Target, a CRM domain-containing protein from Verrucomicrobiota: MTLSGKDRGKIKSVLKTRKVDLKLGKKGLSSNFLDEAKKVISVDKMIKVSLDADKRKRKEQTQAFAQTLGLSHISTVGRTASFCQVDEF

Starting binder, a 94-residue minibinder: LEFFEKMRRAARRRDARAFIRAADDAIRETRRMLERGELSETHAQAFIYFLRELQKKLRELLRERDERKIRRAFRKIRRALRFRMRGMERVLAQ

Predicted complex (target, then binder):
């Protein structure tokens, strides 16, 4: 599924006020974390997560998380990254 | 990557058992790439999760013996593989 610029803007606005769904722990992108993320995405088709404090790790985690769960990265504010579903897993 | 092509071929044939075997090969190669430093633990962990979830779904469908659901699953799997292949290529180019 391809997101238009208009659809992306609408999704970003919705995500702006969304509460953080999950916080990444010391085990990283563990099966438990990814299972929980999948549950959120299955219902809401979007997700907001808090990632590592280190910027280099956050960049890698963002990329891997999006790739694994079929998501588009919408935005990052501080440690918080927002995503929407673009491909069903 | 050779394991992507093996999985793609199995998916085109809608061969669930062949796909599961190809995904096993992909998991082993992913671990070797991690050991060789070609792929980070973060990316390896996430990719192995993806492959195991696909295997789990296909094993469930094989138990149900519903060919229509298997065909539908492979349409989704082919899309997911294209998305993941592009992502993996970007990661390996870094």

The target site spans a loop at K27–S30, helical stretches at S31–K38 and E60–L69, and the tail at V86–F89. The binder meets it mainly with helices 3 and 4.

All structures and outcomes here are computed, not measured. Each mutant is built on, and compared with, the best design so far: the baseline. Substitutions always refer to the binder.

## Mutant 1

Does R79N send binding up, down, or nowhere?

Prediction: Up. In helix 4, R79 forms a salt bridge with target D87, which the shorter, neutral asparagine only grazes. The binder's R84 takes over the bridge and may be the better-placed partner. N79 joins the baseline.

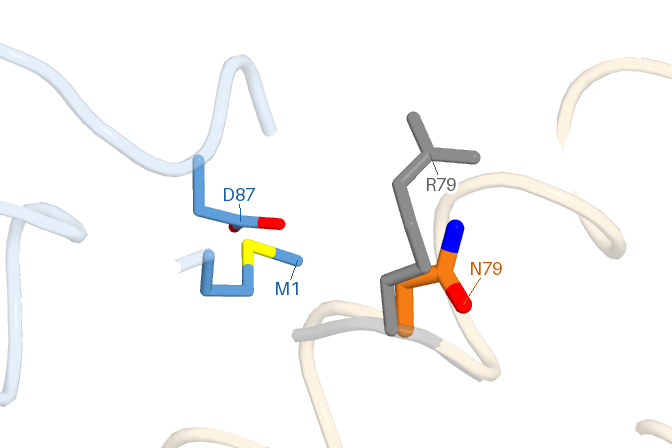
R79N near target M1 and D87, with old side chains gray, new ones orange and target residues blue. Each close-up shows one of several predicted models, with close polar atoms joined by dashes; some don't hold up in repeat predictions, and the text doesn't count them.

## Mutant 2

Before I order Q45R, A46Q, L54A and R84Q together, do they hurt binding?

Prediction: Yes, badly, and no reliable pose emerges. In the baseline, Q45 hydrogen-bonds to the target's K27 and L29 backbone, A46 sits against target A64 and T68, L54 touches target F89, and R84 bridges to target D87. Any of these substitutions could be responsible.

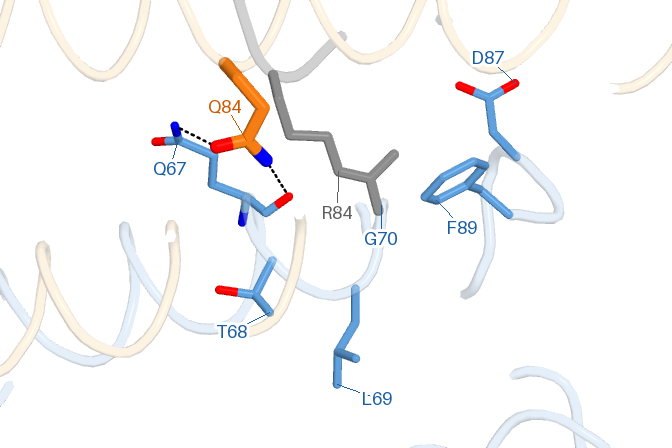
R84Q with target Q67–G70, D87 and F89.

## Mutant 3

Should I expect R8L, H43Y, A46G and V91A to change binding?

Prediction: Yes, for the better. In helix 3, tyrosine 43 gives up histidine's contact with target E60 and hydrogen bond to Q63, but lies along target Q63, A64 and Q67. G46 retreats from the target, while T42 gains packing on target A64. Position 91 remains peripheral and position 8 is off the interface.

A larger ring beside a smaller residue may fit the target helix better, though no substitution can take individual credit. All four enter the baseline.

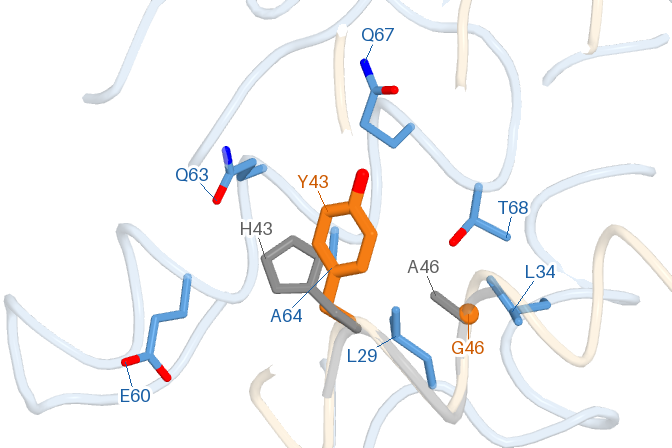
H43Y and A46G with target L29, L34, E60, Q63, A64, Q67 and T68.

## Mutant 4

What do Y49F, K57R, K76S and R86Y do to binding?

Prediction: They impair it sharply. Phenylalanine 49 still packs against target S31, L34 and K38, but lacks the hydroxyl that hydrogen-bonds to target D35. The other positions have little target contact, so that bond is a plausible, unproven cause.

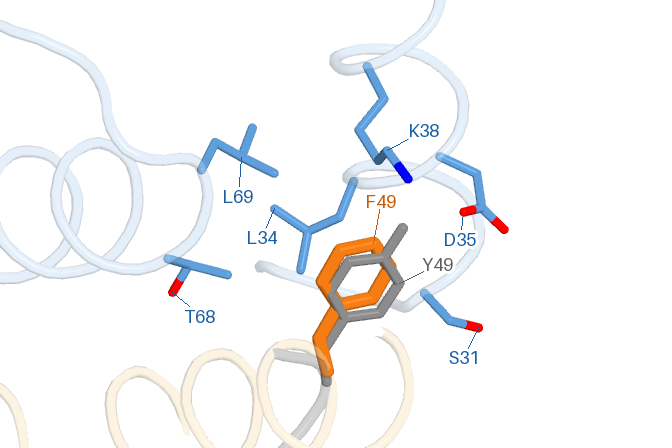
Y49F with target S31, L34, D35, K38, T68 and L69.

## Mutant 5

How does the Q45M, Y49K, F50Y and L54I mutant fare against the baseline?

Prediction: Far worse, with no dependable pose. Methionine cannot reproduce Q45's hydrogen bonds to the target loop, and lysine lacks Y49's ring. Both F50 and L54, which pack against target F89, change too, so blame is hard to assign.

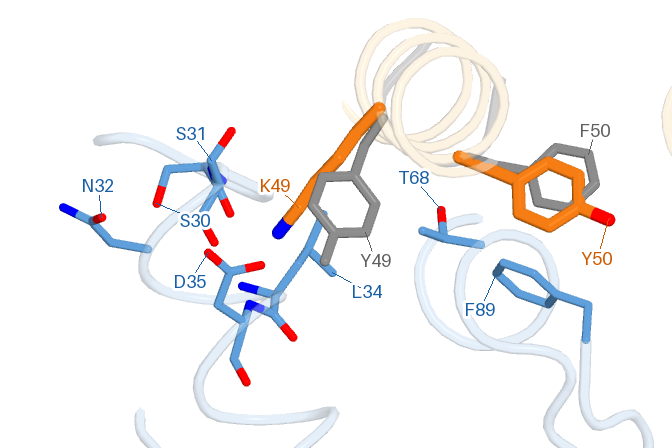
Y49K and F50Y, overlaid on the baseline pose, with target S30–N32, L34, D35, T68 and F89.

## Mutant 6

Up, down, or flat: where do Y43H, R84H, G87H and Q94H take binding?

Prediction: Far down. H84 loses arginine's hydrogen bonds to the target's Q67 and T68 backbone and its bridge to D87, probably being too short and mostly uncharged. H43 packs toward target E60 instead of Q67. H87 gains contact with target Q67, while H94 has no lasting contact.

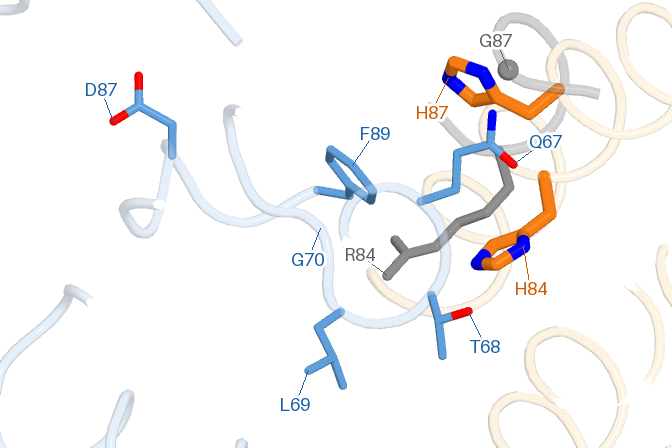
R84H and G87H with target Q67–G70, D87 and F89.

## Mutant 7

Would ordering S40A, Q45L, F50Y and E53K cost me binding?

Prediction: Yes, heavily, and the pose is uncertain. E53 normally pairs with target K38, so lysine could repel it, despite suiting nearby target D35. Leucine lacks Q45's hydrogen-bonding amide, and the residues touching target E60 and F89 also change.

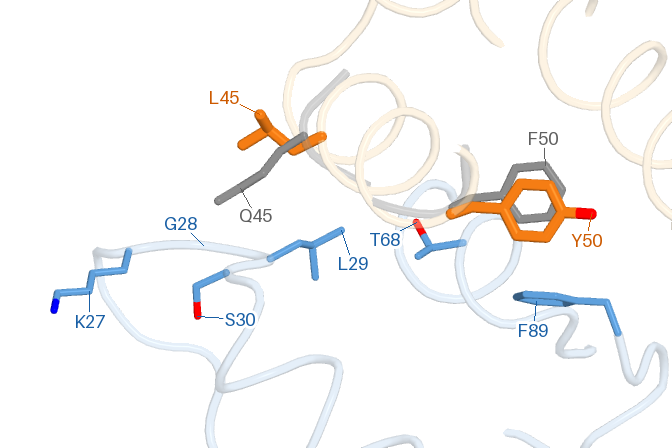
Q45L and F50Y, overlaid on the baseline pose, with target K27–S30, T68 and F89.

## Mutant 8

Will G46M, L54W, R86F and M88N leave binding intact?

Prediction: No, they weaken it greatly. M46 reaches target A64 and Q67, but T42 loses its packing on target L29 and A64, suggesting that the added bulk pries the helices apart. W54 loses leucine's contact with target F89. Neither F86 nor N88 engages the target.

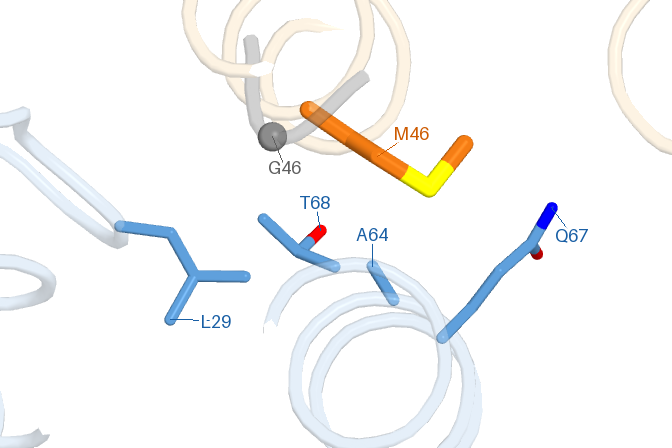
G46M with target L29, A64, Q67 and T68.

## Mutant 9

What does R84W alone do to binding?

Prediction: It impairs it severely. Tryptophan rests on target Q67 and T68 without arginine's backbone hydrogen bonds, D87 salt bridge or F89 contact. This spot lies at the end of a target helix, where exposed carbonyls likely favor a positive hydrogen-bond donor over a bulky ring.

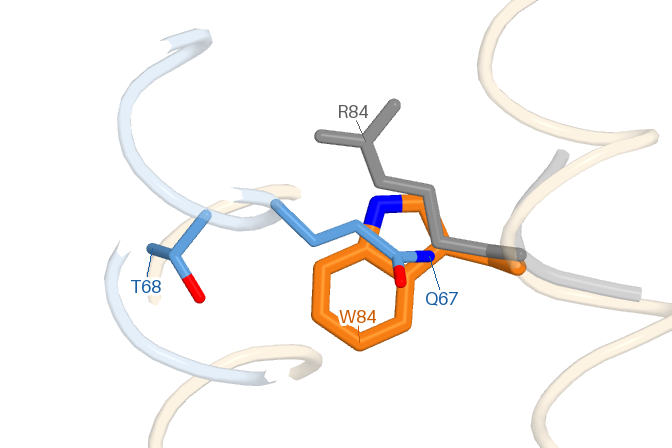
R84W with target Q67 and T68, the old binder overlaid on the new pose.

## Mutant 10

How do Q45G, F50Y, E67R and R84W compare with the baseline?

Prediction: They fare much worse, and the binder shifts. G45 lets go of the target loop, Y50 leaves target F89, and W84 again offers only packing. Binder position 67 is off the interface. Since R84W is costly alone, the others' effects remain unclear.

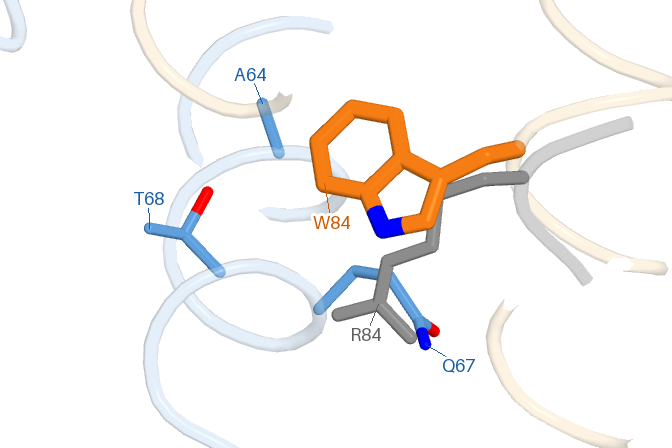
R84W with target A64, Q67 and T68, the old binder overlaid on the new pose.

## Mutant 11

Is binding up, down, or flat with F47W, F50Y, E53M and R84F?

Prediction: Down, by a lot. Neutral M53 and F84 still touch target K38 and Q67, respectively, but cannot form their predecessors' salt bridges. Y50 loses target F89, and the larger W47 only skims the target helix.

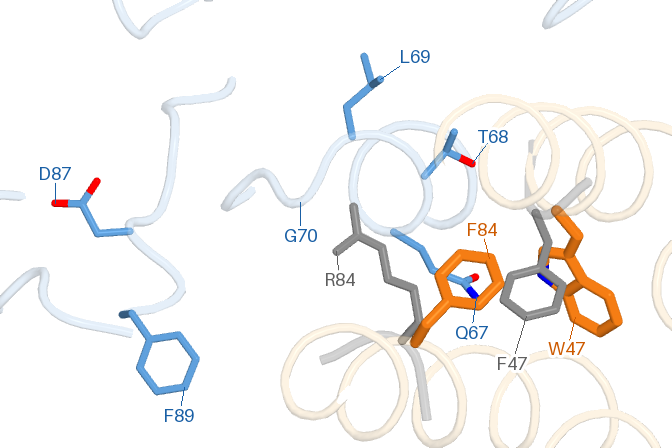
R84F and F47W with target Q67–G70, D87 and F89.

## Mutant 12

Before R68E goes on the order sheet, does it hurt binding?

Prediction: No, it is essentially neutral. Neither side chain at this helix 4 position has lasting target contact, which likely explains why the charge reversal is tolerated. K57 gains a hydrogen bond to the target's F89 backbone, but the baseline stays.

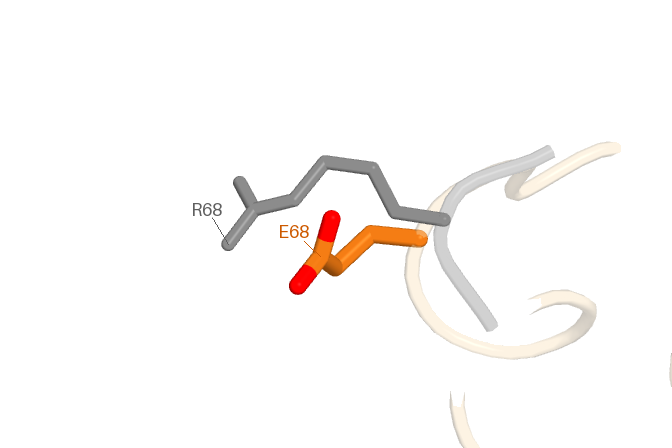
R68E, with no target residue close enough to draw.

## Mutant 13

Should I expect Y49D to preserve binding or change it?

Prediction: Change it, much for the worse, leaving no trustworthy pose. Tyrosine packs against target S31, L34 and K38 and hydrogen-bonds to D35. Aspartate probably fails twice over, removing the ring and bringing a negative charge near target D35.

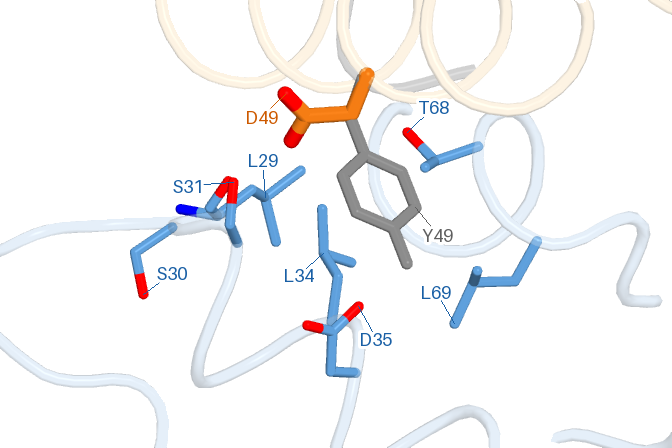
Y49D, overlaid on the baseline pose, with target L29–S31, L34, D35, T68 and L69.

## Mutant 14

What effect does R84N have on binding?

Prediction: It impairs it, though less than tryptophan does. Asparagine keeps a hydrogen bond to the target's Q67 backbone but loses those to T68, along with the D87 bridge and F89 packing. A short polar side chain seems to do only part of arginine's job.

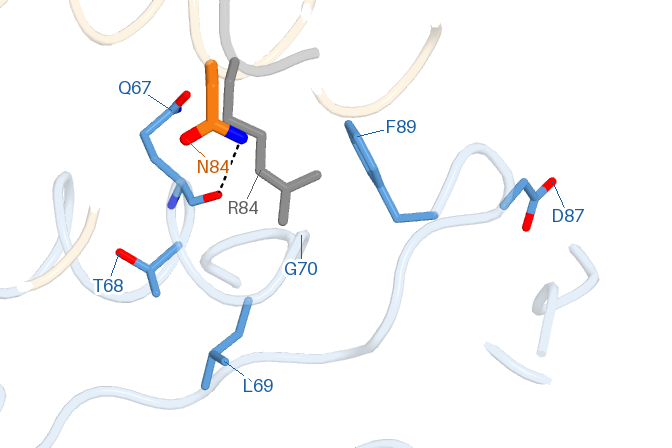
R84N with target Q67–G70, D87 and F89.

## Mutant 15

How does F47Q fare against the baseline?

Prediction: Far worse. Both side chains only brush target T68, so direct contacts don't explain it. T42, Y43 and F83 all lose some target packing, hinting that the ring supports the binder's own helices.

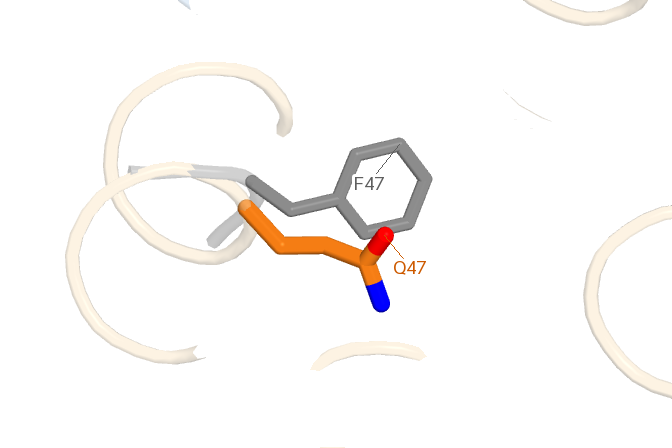
F47Q, with no target residue near enough to show.

## Mutant 16

Do E53V, A80M, F83L and R84F move binding up, down, or neither?

Prediction: Steeply down. V53 and F84 forfeit the bridges to target K38 and D87. L83 makes a backbone hydrogen bond to target Q67 but loses phenylalanine's packing on target Q67, G70 and V86. M80's new packing on target F89 does not rescue the combination.

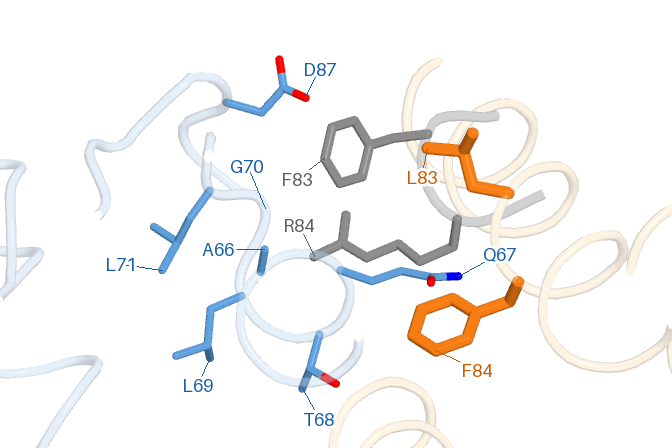
R84F and F83L with target A66–L71 and D87.

## Mutant 17

If I order Y43N, N79K, R84K and A91H, will binding suffer?

Prediction: Yes, greatly, and the pose moves. K84 keeps the charge and a bond to the target's Q67 backbone but misses target T68 and D87, perhaps for want of arginine's forked tip. N43 touches target E60 instead of lying along Q63–Q67. K79 and H91 make no lasting target contact.

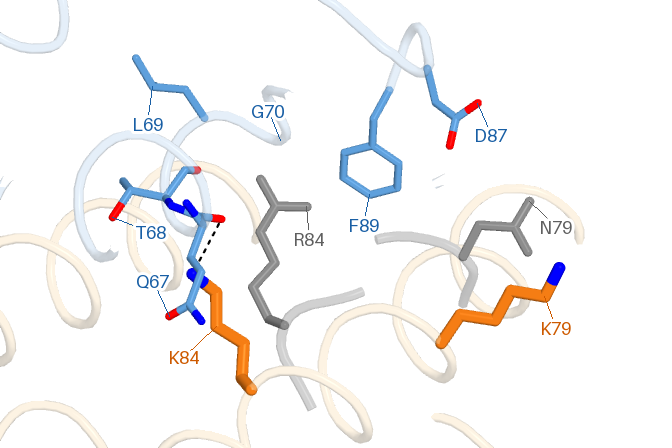
R84K and N79K with target Q67–G70, D87 and F89.

## What this target wants

The best design is mutant 3, carrying R8L, H43Y, A46G, R79N and V91A. Its modelled interface is confident, and it is predicted to bind far better than the start.

Final sequence: LEFFEKMLRAARRRDARAFIRAADDAIRETRRMLERGELSETYAQGFIYFLRELQKKLRELLRERDERKIRRAFRKIRNALRFRMRGMERALAQ

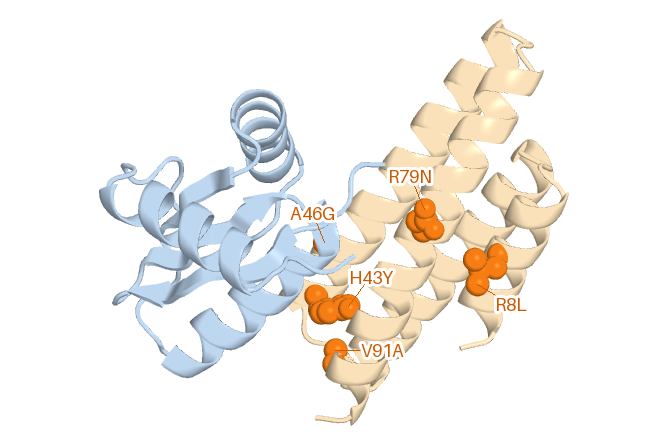
The final complex, target pale blue and binder pale orange, with side chains changed from the start as orange spheres.

The predictions favor arginine at binder position 84, linking the target's Q67–T68 backbone with D87, and tyrosine at 49, packing beside target L34 and bonding to D35. They also favor keeping F47, despite its minimal target contact. Single substitutions support all three, as well as asparagine over arginine at 79.

Evidence from combined substitutions is less certain. It favors Q45's amide at the target's K27–L29 loop, an acid at 53 facing target K38, and Y43 with a small residue at 46, letting T42 sit against the target helix. Hydrophobic F50 and L54 cover target F89, while F83 covers target Q67, G70 and V86.

The predictions argue against bulk at 46, an acid at 49, and trading hydrogen bonds or salt bridges for hydrophobic contact alone.